# Mutating a nanobody against CutA

The target is the divalent-cation tolerance protein CutA from Hyphomonadaceae.

Target sequence: MTELLLIRVNCPTQELAYRLAEATVDGRLAACANIEGPIRTIYRWEGKLARDEEYVLWLKATEELWPDLETLIIALHPADTPAILAFPIANAPEKFAKWVKGEVSVS

Starting nanobody, numbered sequentially rather than by an antibody scheme: QVQLQESGGGLVQAGGSLRLSCTTSGRIPRGMNLSWFRQAPGEEREFVGAIRGIDGSTYYADSVKGRFTISRDNAKNTFYLQMNSLKTEDTAVYYCAAAFPARPISREEDILYWGQGTQVTVSS

All structures and binding effects here are computed estimates that only experiments could confirm.

## Round 1: P29G

Problem: P29G replaces a proline in the nanobody's CDR1 with glycine. How does this compare with the starting design, the first baseline?

Solution: The variant ranks worse, and the baseline stays. Binder P29 rests against T71 on a target helix, whereas the glycine variant cannot be placed reliably on CutA. Glycine has no side chain to make that contact and probably loosens the loop as well.

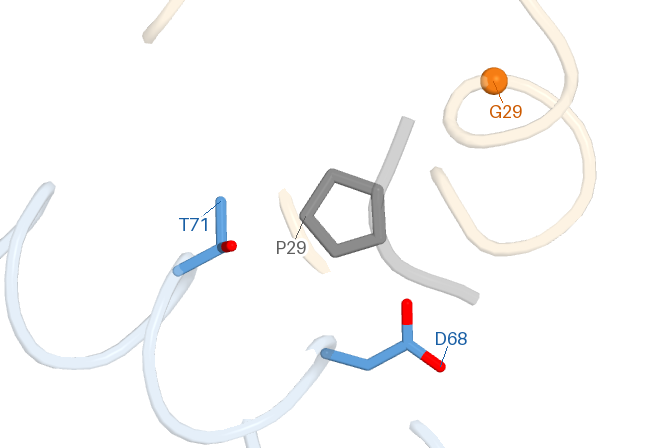
P29G, laid onto the baseline's pose, near target D68 and T71, with the old side chain gray, the new residue orange and target residues blue. Throughout, dashed lines are the polar contacts of just the one model drawn; the description keeps to bonds found in a majority of the models.

## Round 2: P29I and P104S

Problem: What follows when two binder prolines change together, through P29I in CDR1 and P104S in CDR3?

Solution: The pair is predicted to be damaging and is dropped. Binder P29 touches target T71, while binder P104 has no consistent partner, though it may help shape CDR3. The variant has no dependable pose, and this round cannot assign the loss to either mutation.

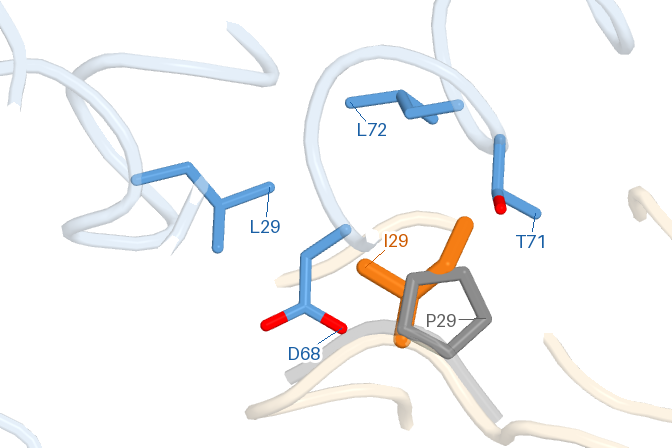
P29I beside target L29, D68, T71 and L72.

## Round 3: R103K

Problem: R103K exchanges one positive residue for another in CDR3. Does the choice matter?

Solution: The mutation is predicted to be tolerated, ranking about the same, so the baseline keeps arginine. Binder R103 forms a salt bridge with target D26. Lysine could in principle do likewise, but the variant's placement is uncertain, so contacts cannot explain the tie.

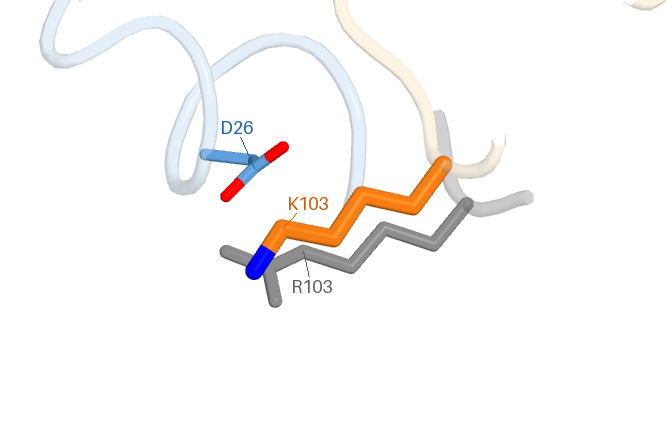
R103K with target D26.

## Round 4: R30V

Problem: How does the design fare when R30V puts a short, branched hydrophobic residue into CDR1?

Solution: Predicted affinity is lower, and the arginine stays. Binder R30 donates hydrogen bonds to the backbone of target R28 and V104 and lies against target L65 and V106. No convincing complex emerges with valine, which plausibly suffers from lacking both the reach and the side-chain donors.

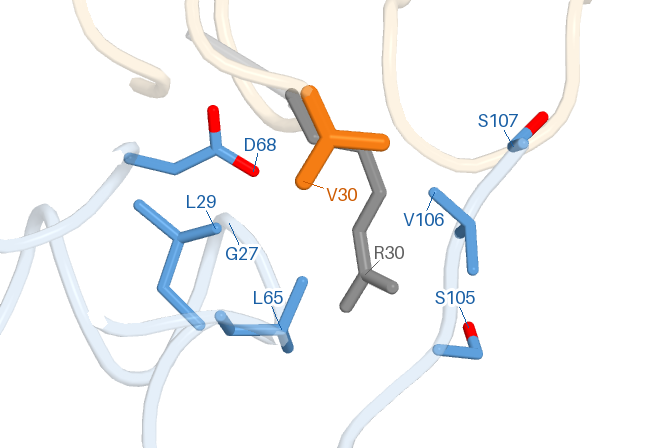
R30V among target residues including L29, L65, D68 and V106.

## Round 5: I54V

Problem: I54V shortens a CDR2 side chain by one carbon. What is the effect?

Solution: The modelled interface improves, and I54V enters the baseline. Binder I54 contacts target R28, while V54 meets both R28 and the neighboring target G27, where a helix ends. Since glycine leaves the target's backbone exposed, the smaller side chain may settle more closely against it.

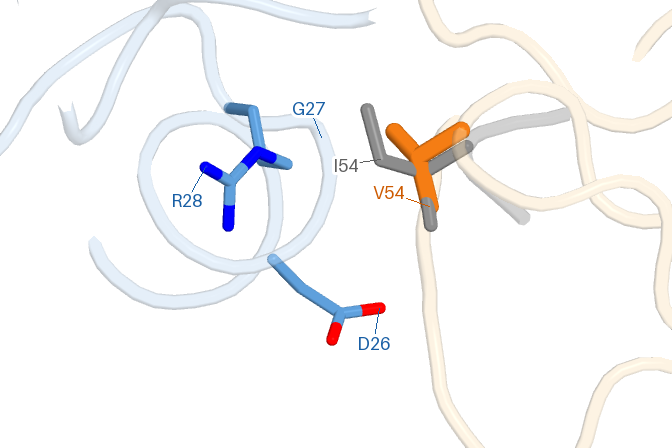
I54V next to target D26, G27 and R28.

## Round 6: P29S

Problem: With V54 in place, how does the nanobody respond to a small polar residue in CDR1, introduced by P29S?

Solution: It ranks far worse, so serine is not kept. In this baseline, binder P29 sits against target D68 and T71, but the variant yields no trustworthy pose. Like glycine, serine gives up the proline's nonpolar surface and rigidity without offering bulk in return, which may explain both losses.

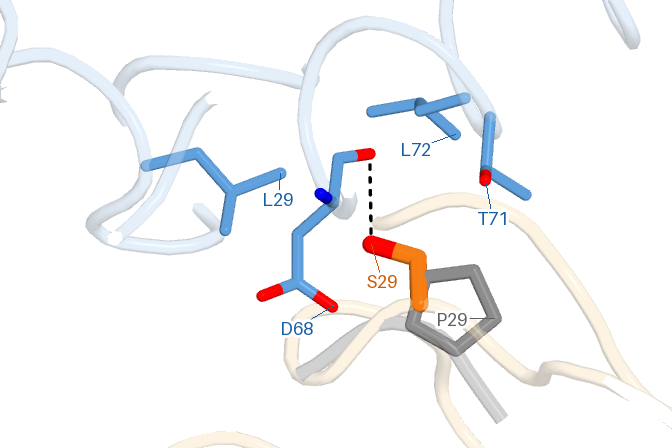
P29S near target L29, D68, T71 and L72.

## Round 7: P101A and A102G

Problem: P101A and A102G make adjacent CDR3 residues smaller and more flexible. Which way does the prediction move?

Solution: The double mutant is predicted to bind better and becomes the baseline. Previously, binder P101 lies against target A23, D26 and G27, and binder A102 only grazes D26. Now A101 keeps the D26 contact and hydrogen-bonds through its backbone to target R19, while the backbone of G102 bonds to target D26.

Other contacts shift too. The backbone of binder F100 gains a hydrogen bond to target R19, and binder R52 gains one to the backbone of target D26. Binder R103 loses its salt bridge with D26 and comes near the like-charged target R19. The added flexibility probably lets the main chain form bonds that outweigh these costs, although neither mutation can be credited alone.

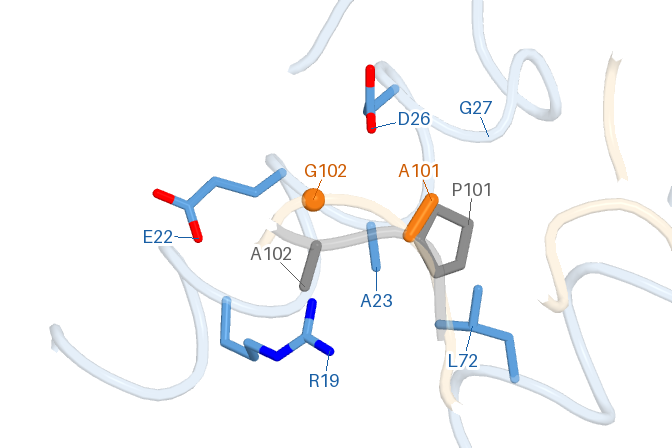
P101A and A102G with target residues including R19, E22, A23 and D26.

## Round 8: A101N

Problem: What happens when A101N gives the new CDR3 alanine a larger, polar side chain?

Solution: Predicted affinity is much lower, and alanine remains. Binder A101 fits against target D26 while its backbone bonds to target R19. The asparagine variant has no well-defined position on the target. Both proline and alanine are compact and nonpolar, so a protruding amide may crowd the site or be buried without a partner.

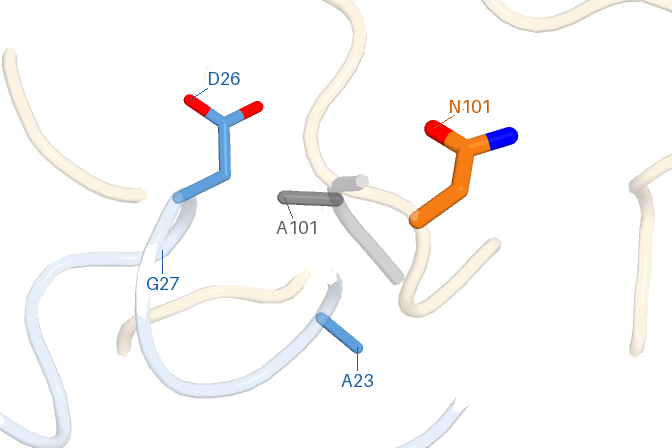
A101N beside target A23, D26 and G27.

## Round 9: G31A

Problem: G31A adds a methyl group to CDR1. How does the variant rank?

Solution: It ranks better, and G31A is carried forward. Binder G31 makes only glancing contact with target G27, whereas A31 nestles against target G27 and L29. The methyl group probably fills a small nonpolar gap, and alanine may also steady the loop.

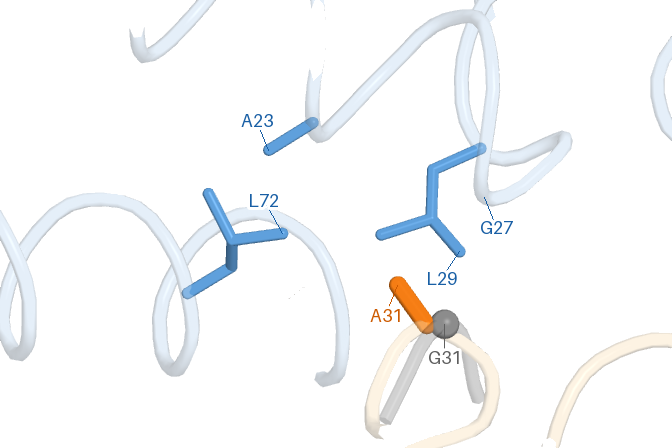
G31A among target A23, G27, L29 and L72.

## Round 10: R103L

Problem: R103L replaces a charged CDR3 residue with a hydrophobic one. What is the predicted result?

Solution: The design is predicted to bind far worse, leaving the baseline unchanged. Binder R103 now lies along target R19, close to its positive charge, but also forms a salt bridge with target E22. Leucine would remove both repulsion and attraction, and no reliable complex is found for it. Together with the tolerance of lysine in an earlier baseline, this suggests that positive charge is worth keeping here.

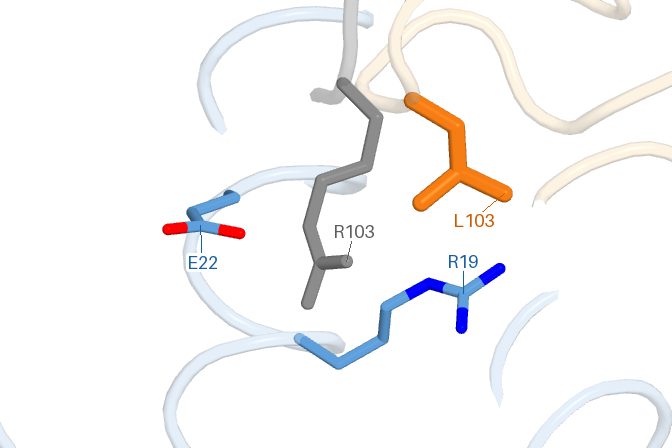
R103L, laid onto the baseline's pose, with target R19 and E22.

## Round 11: R30Y

Problem: R30Y brings a large aromatic side chain into CDR1. How does it compare with arginine?

Solution: Tyrosine is predicted to be strongly damaging and is discarded. Binder R30 bonds to the backbone of target R28 and V104, contacts target L29, L65 and V106, and uses its own backbone to bond to target D68. The variant's pose is unresolved. With valine also losing, the site seems to favor arginine's flexible stem and donor-rich tip over bulk alone.

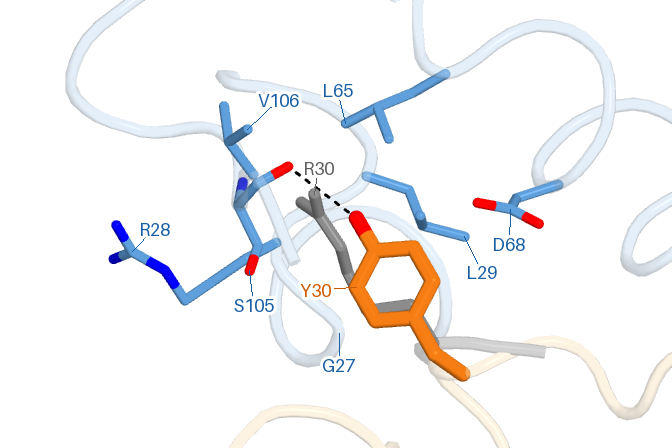
R30Y surrounded by target residues including R28, L29, L65 and V106.

## Round 12: A101N

Problem: The baseline now includes A31. How does the CDR3 mutation A101N fare in this setting?

Solution: Once again it ranks far worse and is not adopted. Binder A101 still touches target D26, although its bond to target R19 is absent from this baseline model. Asparagine again gives no credible placement, which supports the idea that this position needs a compact side chain.

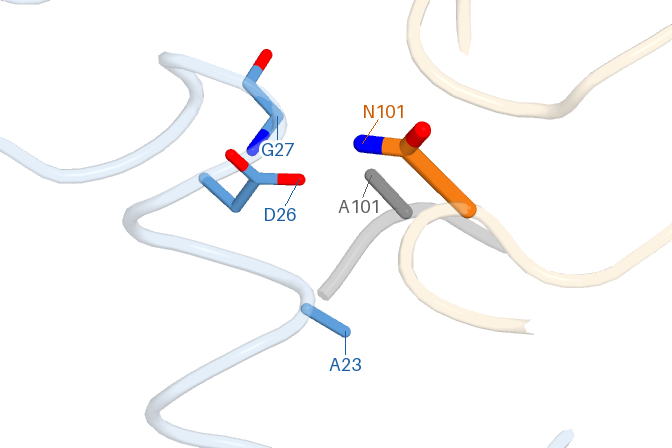
A101N with target A23, D26 and G27.

## Round 13: R27N

Problem: What does R27N, which substitutes a shorter, neutral residue in CDR1, do to the design?

Solution: The modelled interface deteriorates sharply, so the baseline holds. Binder R27 forms a salt bridge with target D68, which asparagine cannot reproduce. Losing that charge pair is a likely cause, though the variant's pose is too uncertain to show new contacts.

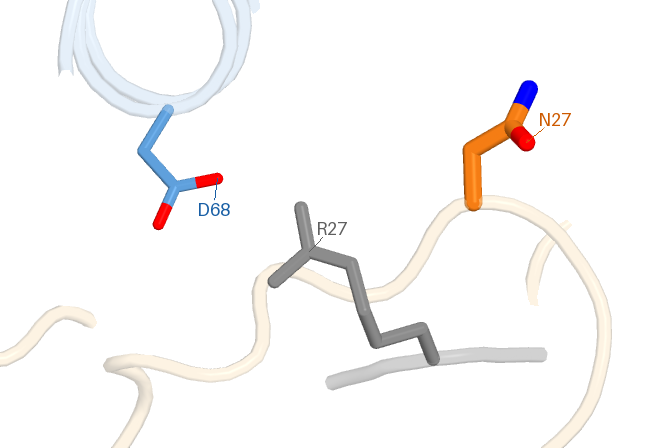
R27N, laid onto the baseline's pose, near target D68.

## Round 14: R52N and V54Y

Problem: In CDR2, R52N removes a charge while V54Y adds an aromatic ring. What is their joint effect?

Solution: Predicted affinity is far lower, and neither mutation is kept. Binder R52 holds target D26 through a salt bridge and a hydrogen bond to its backbone, while binder V54 sits against target G27 and R28. The double mutant finds no clear binding position. Asparagine forfeits the salt bridge, and tyrosine may be too large where valine outranks isoleucine, but their effects cannot be separated.

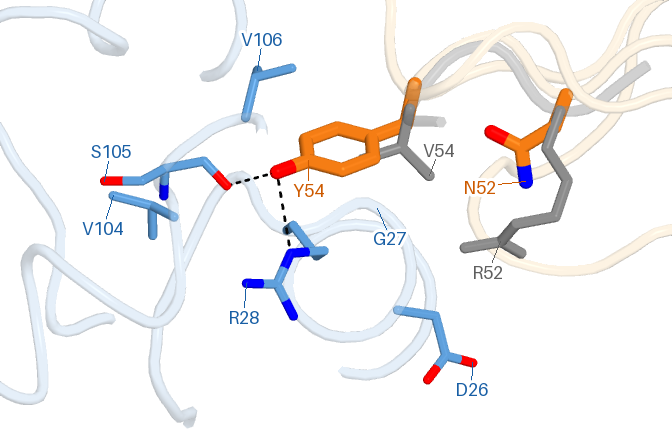
R52N and V54Y with target residues including D26, G27 and R28.

## Round 15: P29I

Problem: How does the CDR1 mutation P29I perform on its own in the current baseline?

Solution: It is predicted to be advantageous and joins the baseline. Binder P29 by now only brushes target D68 and T71, whereas I29 fits against both and reaches target L72. Given the losses with glycine and serine, nonpolar bulk appears to matter more here than the proline ring itself.

The same mutation is part of the losing pair in round 2. That variant also carries P104S and lacks the mutations adopted since, so either difference could account for the reversal.

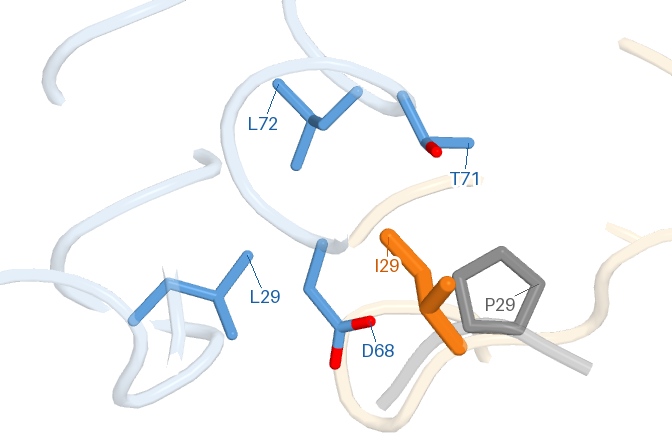
P29I alongside target L29, D68, T71 and L72.

## Round 16: F100M

Problem: F100M trades an aromatic ring in CDR3 for a flexible hydrophobic chain. How does the interface respond?

Solution: The modelled interface deteriorates greatly, and phenylalanine stays. Binder F100 covers target L72, A75 and L76, with a hydrogen bond from its backbone to target R19. M100 touches target R19 and L76 but loses that bond and the contacts with L72 and A75. A broad, rigid ring probably spans this hydrophobic helix face better than a slender chain.

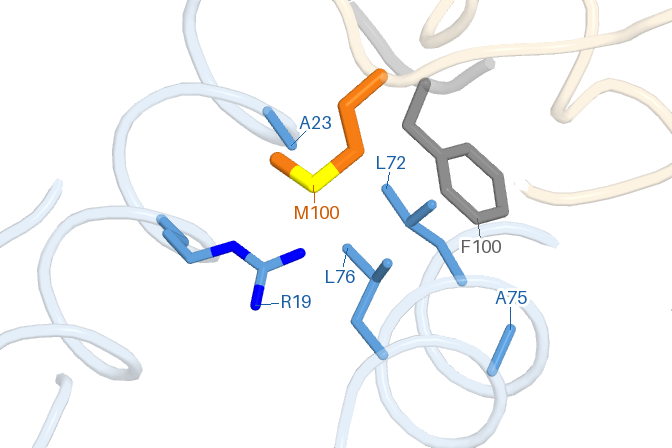
F100M beside target R19, A23, L72, A75 and L76.

## The resulting design

The best design is the baseline from round 15, carrying P29I, G31A, I54V, P101A and A102G. It ranks far better than the starting nanobody, and its interface is predicted with confidence.

Final sequence: QVQLQESGGGLVQAGGSLRLSCTTSGRIIRAMNLSWFRQAPGEEREFVGAIRGVDGSTYYADSVKGRFTISRDNAKNTFYLQMNSLKTEDTAVYYCAAAFAGRPISREEDILYWGQGTQVTVSS

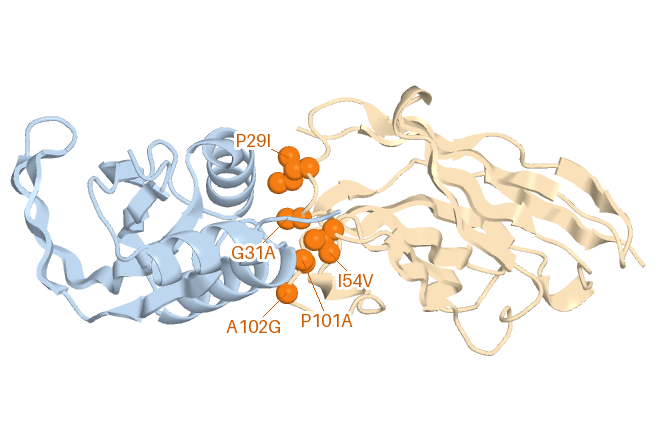
The whole final complex, with the target pale blue, the binder pale orange and the side chains that differ from the start as orange spheres.

## What CutA wants from a binder

The predictions favor positive side chains facing the target's acidic residues: binder R27 with target D68, binder R52 with target D26, and binder R103 with target E22. They also favor arginine at binder position 30, where it reaches the backbone of target R28 and V104. Every variant that replaces one of these arginines with a neutral residue ranks worse, although R52 changes only alongside V54Y.

The preferred nonpolar residues match the space available. Binder F100 covers target L72, A75 and L76, and binder I29 lies along target D68, T71 and L72. Around target G27, the modest side chains of binder A31 and V54 do best. In CDR3, the small pair A101 and G102 is favored, probably because it lets the main chain bond to target R19 and D26.

On the binder, the predictions argue against neutralizing the interface arginines, and against glycine or serine at 29, asparagine at 101 and methionine at 100. They also suggest that a mutation from a losing pair can deserve another test on its own.